Engineer: The target is DNA-directed RNA polymerase subunit omega: MLDPSIDSLMNKLDSKYTLVTVSARRAREMQIKKDQMIEHTISHKYVGKALEEIDAGLLSFEKEDRE

The starting minibinder is: MNLLEAGEDALLFIEVWLTDEEEESPSEKSINADLLSATFREVARRIKDKGYSRRAAELADKFEVAAKNTGLLDAVMEEGRAFLREYLKDNN

Modelled complex:
Amino acid sequence: MLDPSIDSLMNKLDSKYTLVTVSARRAREMQIKKDQMIEHTISHKYVGKALEEIDAGLLSFEKEDRE
Amino acid sequence: MNLLEAGEDALLFIEVWLTDEEEESPSEKSINADLLSATFREVARRIKDKGYSRRAAELADKFEVAAKNTGLLDAVMEEGRAFLREYLKDNN
């Protein structure tokens, strides 16, 4: 099982803050809906589970144009 | 990038991390601290109150150090909780 790292996640995203934003919203949603997409995550924390979903490409977030 | 949304999402991230009672795995402590550092750095950039801005920047620096020395993380997390509590009281 791949363990997501900041370097791996930053290769997918241009901004560490976009990573924070997406993971925070997904983590709160997961707390409420219990609908995580990866059944056997490495992380036990909701934000960590969200990061794994991002790294797996399950939460493609296309913020077109950062200008 | 939504500047207003980014500020609110930074606070949401801090709240979710600091109130989630599940323990992070040892391998995640460094990543968690690094993300919190980036989050507090962004909060510092967006907060107009100079006092809160300075405190957020200091926390960002402390989390950056904790990412390299995770034994410090618990103490810095307590400082982050105090910041969040005070900021939310002042700004509803």

Analyst: All the structures and effects discussed here are a model's predictions, plausible but not confirmed by measurement.

Engineer: What does W17Y+E28S do to the binder?

Analyst: It is predicted to strengthen binding, and this design becomes the parent sequence. In helix 1, tyrosine keeps tryptophan's packing against target K45 and V47 and adds a backbone hydrogen bond with K45. In helix 2, serine gives up glutamate's hydrogen bond to target S43, while binder A10 loses contact with the target's own Y17. The new bond may outweigh these losses, but neither change is tested alone.

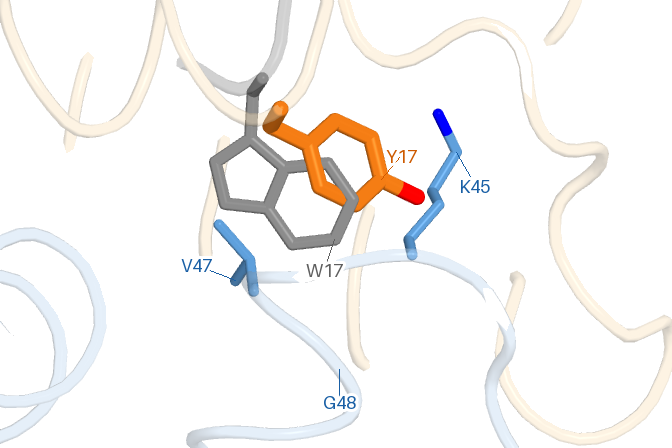
W17Y beside target K45, V47 and G48, with the old side chain gray, the new one orange and target residues blue. Throughout, dashed lines are the polar contacts of just the one model drawn; only those that persist from model to model count as bonds in the text.

Engineer: How does A6D+A38K fare on that new parent?

Analyst: Predicted affinity decreases, so the parent sequence stays. Binder A6 in helix 1 rests against target Y17, and A38 in helix 2 against target K16. Neither charged replacement holds a steady contact, and the salt bridge from binder D34 to target K16 disappears. This patch may suit small, uncharged side chains better.

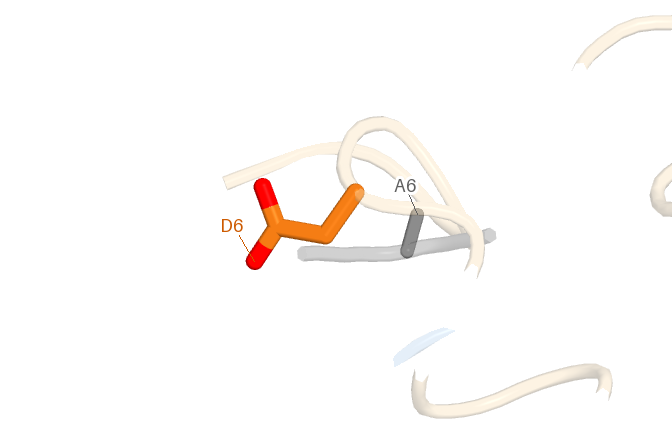
A6D, with the old binder laid onto the new pose and no target residue near enough to draw.

Engineer: What about E22L+E42D?

Analyst: The pair is computed to be unfavorable and is dropped. In the binder loop between the helices, E22 lies against target H44 and makes a backbone hydrogen bond with K45, whereas leucine only grazes K45. In helix 2, the shorter D42 still reaches target Y17, so the loop seems the likelier source of the loss.

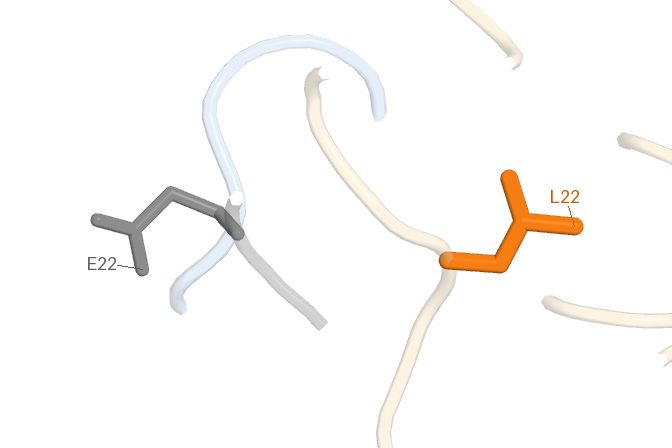
E22L, with the old binder overlaid on the new pose and no target residue close enough to show.

Engineer: And D9T+E42V?

Analyst: This is predicted to be advantageous, and both changes carry forward. In helix 1, threonine trades a salt bridge with target R25 for packing against V20, while staying on T21. Binder V42 lets go of target Y17. Farther away, binder D20 gains contact with target Y46, and binder E24 with target S43 and H44, so a better-seated loop may contribute.

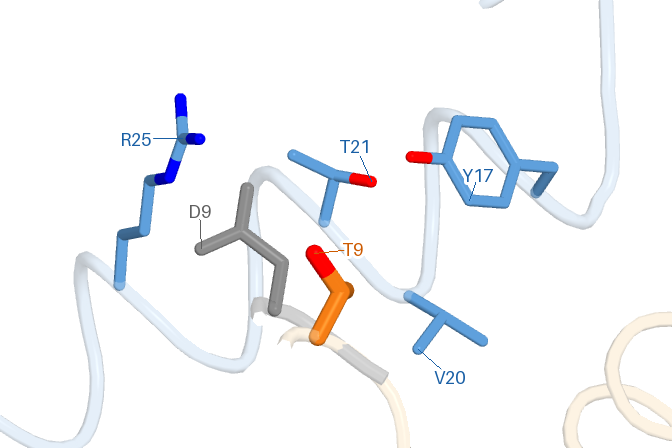
D9T with target Y17, V20, T21 and R25.

Engineer: What happens with T19S+S25P?

Analyst: Predicted affinity is about the same, and the parent sequence is retained. Both positions start at the fringe of the interface. Binder S19 gains a hydrogen bond to target Q31, and P25 in the loop meets target I42. Target S43 switches its hydrogen bond from binder E24 to S28. New contacts need not bring a net gain.

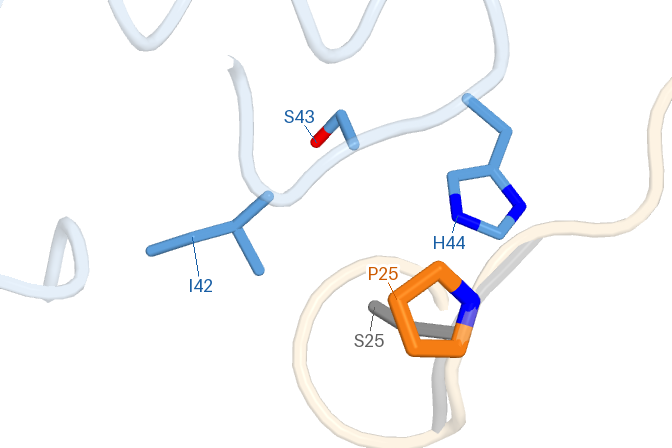
S25P with target I42, S43 and H44.

Engineer: How does T9G+A38W compare?

Analyst: It is predicted to weaken binding and is set aside. Tryptophan extends position 38's reach from target K16 to Y17 and V20, but glycine loses most of threonine's packing against target V20 and T21. Binder L12 and V16 also lose target R28 and A27, respectively. Glycine may loosen helix 1, or the bulky ring may displace it.

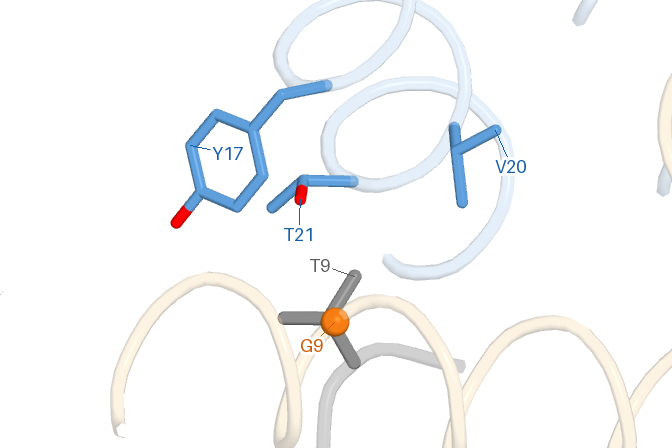
T9G near target Y17, V20 and T21.

Engineer: What is the effect of E5P+E22K?

Analyst: It is predicted to be very damaging, so neither change stays. The direct contacts hardly explain it: binder position 5 still skims target Y17, and position 22 keeps its contacts with target H44 and K45. Proline could distort helix 1, and lysine adds positive charge near target K45, which binder R81 now also approaches.

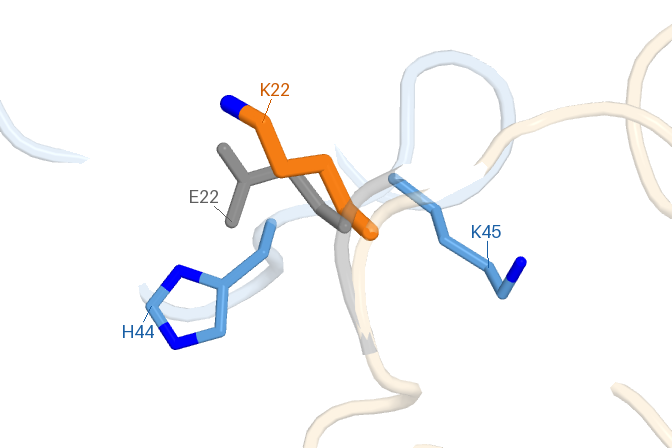
E22K beside target H44 and K45.

Engineer: What about D20E+E23S?

Analyst: These loop changes are predicted to be harmless but offer no gain, so the parent sequence stands. Binder E20 reproduces aspartate's packing and hydrogen bonds with target K45 and Y46, and position 23 remains only just in touch with target H44. Those bonds involve backbone atoms, which may help accommodate the longer acid.

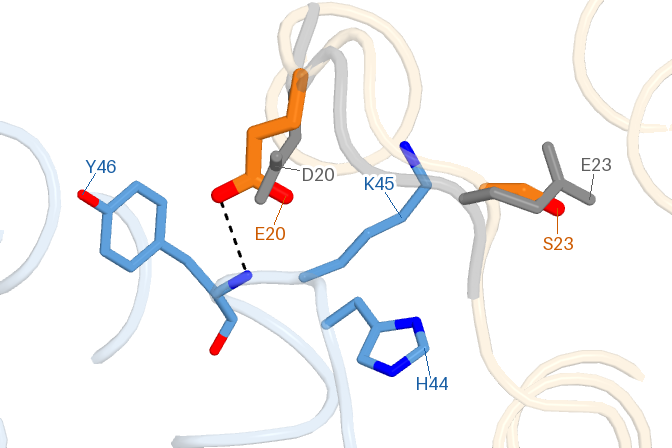
D20E+E23S with target H44, K45 and Y46.

Engineer: And E24H+T39W?

Analyst: That design is computed to be highly unfavorable and is discarded. In the parent sequence, E24 lies against target S43 and K45 and hydrogen-bonds to S43 and the H44 backbone. Binder T39 in helix 2 lightly brushes target K16, Y17 and V20. The changed binder cannot be placed reliably, so lost loop bonds and crowding by tryptophan are only guesses.

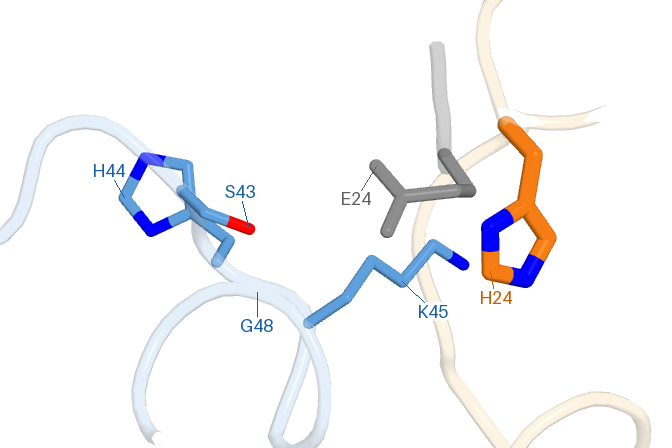
E24H with target S43, H44, K45 and G48.

Engineer: What does E5R+T9D give?

Analyst: Predicted affinity decreases, and the pair is not kept. Binder D9 gives up threonine's contact with target V20, but hydrogen-bonds to T21 and recovers the R25 salt bridge. However, binder position 5, previously just grazing target Y17, now puts a positive charge near that same R25. Repulsion may contribute, as may contacts lost by binder D20 and E24.

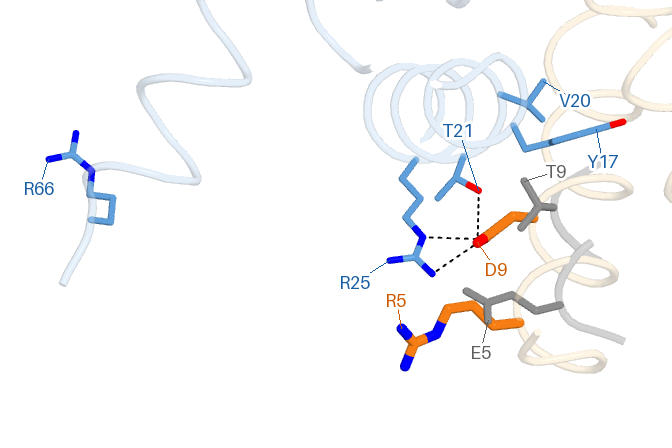
E5R+T9D with target Y17, V20, T21, R25 and R66.

Engineer: How about M1L+L35G?

Analyst: It is predicted to weaken binding greatly, leaving the parent sequence in place. From helix 2, L35 nestles among target I6, K16, L19, V20 and L51, a largely hydrophobic patch. Glycine retains only a faint contact with V20, probably leaving a cavity and a less stable helix. Binder L1 gains packing against target Y17, which evidently cannot compensate.

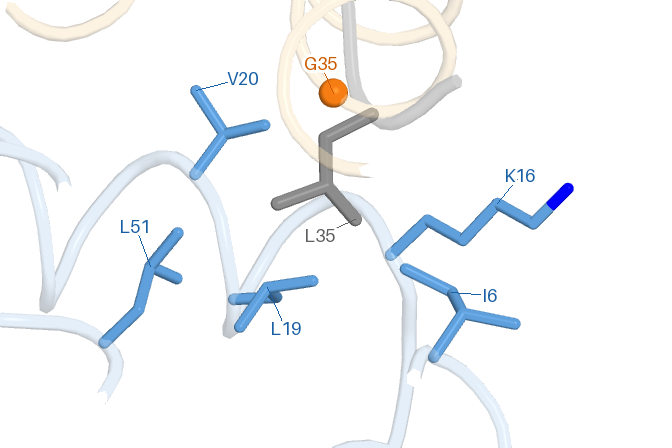
L35G among target I6, K16, L19, V20 and L51.

Engineer: What happens with T9D+A10L?

Analyst: Predicted affinity increases, making this the parent sequence. Binder D9 again exchanges packing against target V20 for a hydrogen bond to T21 and a salt bridge with R25. Next door in helix 1, L10 brushes target V20 where alanine had no steady contact, and binder M1 settles against target Y17. T9D fares differently here than alongside E5R, so the accompanying change matters, though leucine's light contact does little to explain why.

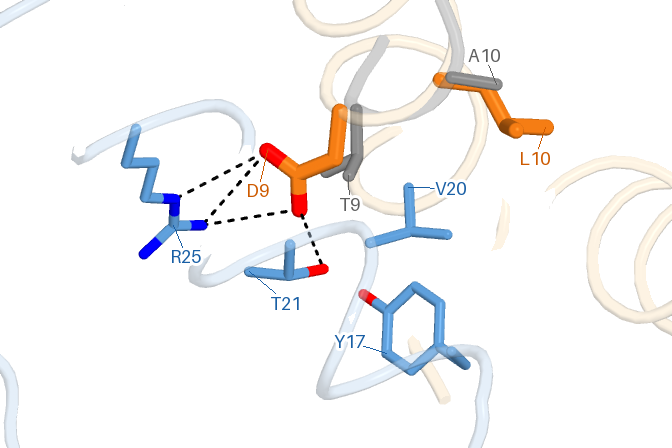
T9D+A10L with target Y17, V20, T21 and R25.

Engineer: How does E24D+T39A fare against that?

Analyst: It is predicted to be very harmful and is rejected. Binder E24 hydrogen-bonds to target S43 and the backbone of H44 and K45, while aspartate keeps only packing against K45. The charge is the same, which suggests that reach matters. Yet T39A also removes packing against target Y17, so the blame may be shared.

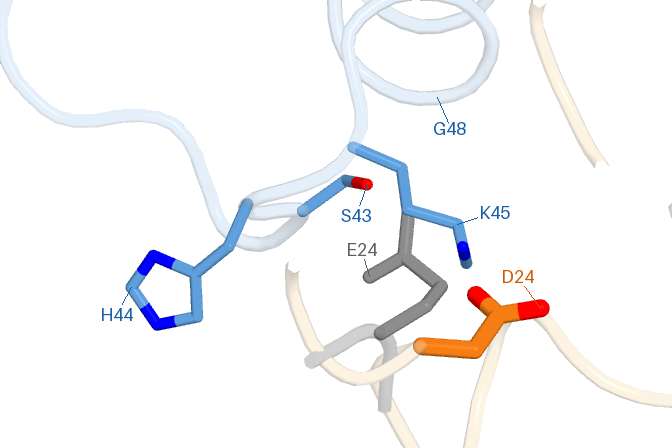
E24D beside target S43, H44, K45 and G48.

Engineer: And M1R+D34N?

Analyst: This is computed to be unfavorable, so the parent sequence holds. At the binder's N-terminus, arginine stays against target Y17 and adds a hydrogen bond to T21. In helix 2, the neutral N34 still touches target I6 but loses aspartate's salt bridge with K16, plausibly a greater cost than the new bond repays.

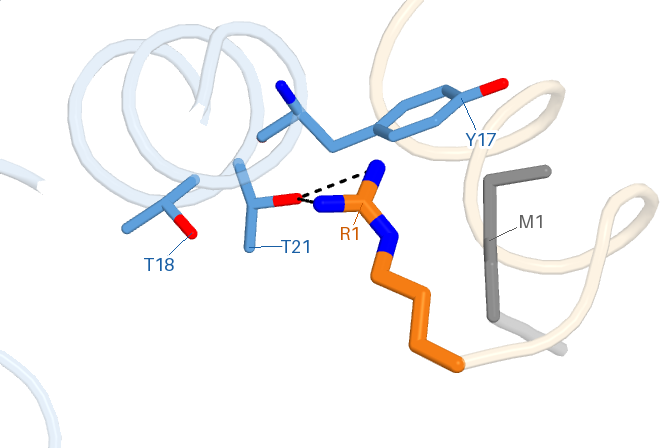
M1R near target Y17, T18 and T21.

Engineer: What does M1L+E22H do?

Analyst: It is predicted to weaken binding and is not adopted. Here leucine fails to keep methionine's contact with target Y17. Histidine preserves glutamate's contacts and adds packing against target K45, but binder D20 loses its packing with target Y46, and binder E24 its bond to the K45 backbone. The loop may fit less well overall.

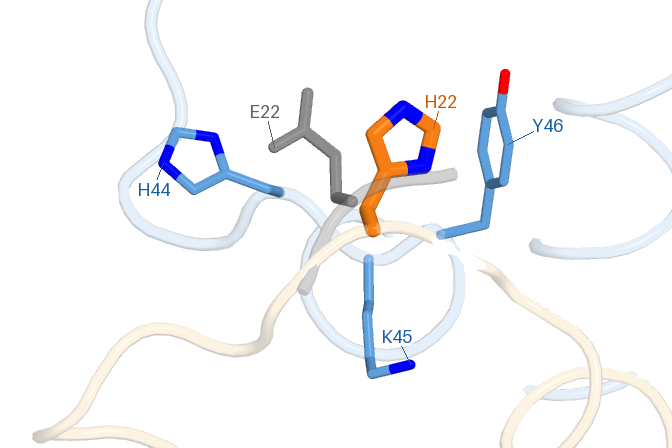
E22H with target H44, K45 and Y46.

Engineer: What about D34Q+A38I?

Analyst: Predicted affinity decreases sharply, and both changes are dropped. Like asparagine, glutamine at binder position 34 keeps target I6 but forfeits the K16 salt bridge. Isoleucine touches target K16 as alanine does, though its branched bulk may shift helix 2. Binder D20 and E24 lose contacts too, but the size of the drop is not fully explained.

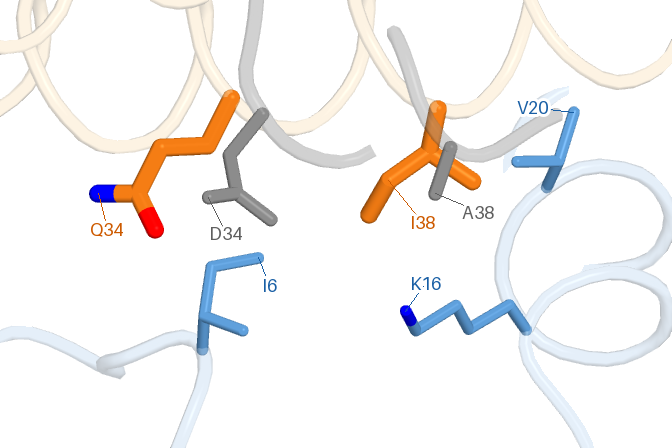
D34Q+A38I with target I6, K16 and V20.

Engineer: Which design is best overall?

Analyst: The one produced by T9D+A10L, which is computed to be far more favorable than the start and has a confidently modelled interface. It carries A10L+W17Y+E28S+E42V, with position 9 back at its original aspartate.

Its sequence is: MNLLEAGEDLLLFIEVYLTDEEEESPSSKSINADLLSATFRVVARRIKDKGYSRRAAELADKFEVAAKNTGLLDAVMEEGRAFLREYLKDNN

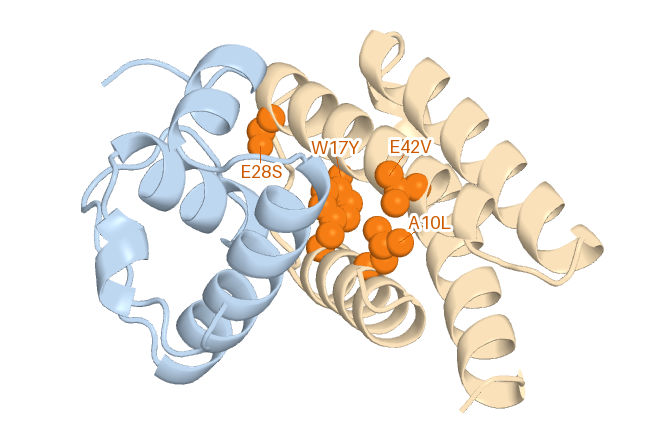
The final complex, with the target pale blue, the binder pale orange and side chains that differ from the start as orange spheres.

Engineer: So what does this target want from a binder?

Analyst: The predictions favor a hydrophobic center with well-placed acids around it, although paired changes leave individual contributions uncertain. Binder L35 fills the patch around target I6, L19 and L51, while binder L12, F13, V16 and the aromatic Y17 cover the surface around target A24 and V47.

Around that center, they favor aspartate at binder position 34 for target K16, and glutamate at 24 to reach target S43 through K45. Binder position 20 accepts either acid, 22 does best as glutamate among the residues tried, and 9 works as aspartate or threonine depending on the accompanying changes. Small side chains suit binder positions 6 and 38, and threonine suits 39.

The predictions disfavor designs that put glycine or proline in the contacting helices, bring positive charge near target K16, R25 or K45, add bulk at binder positions 38 or 39, neutralize binder D34 or shorten binder E24.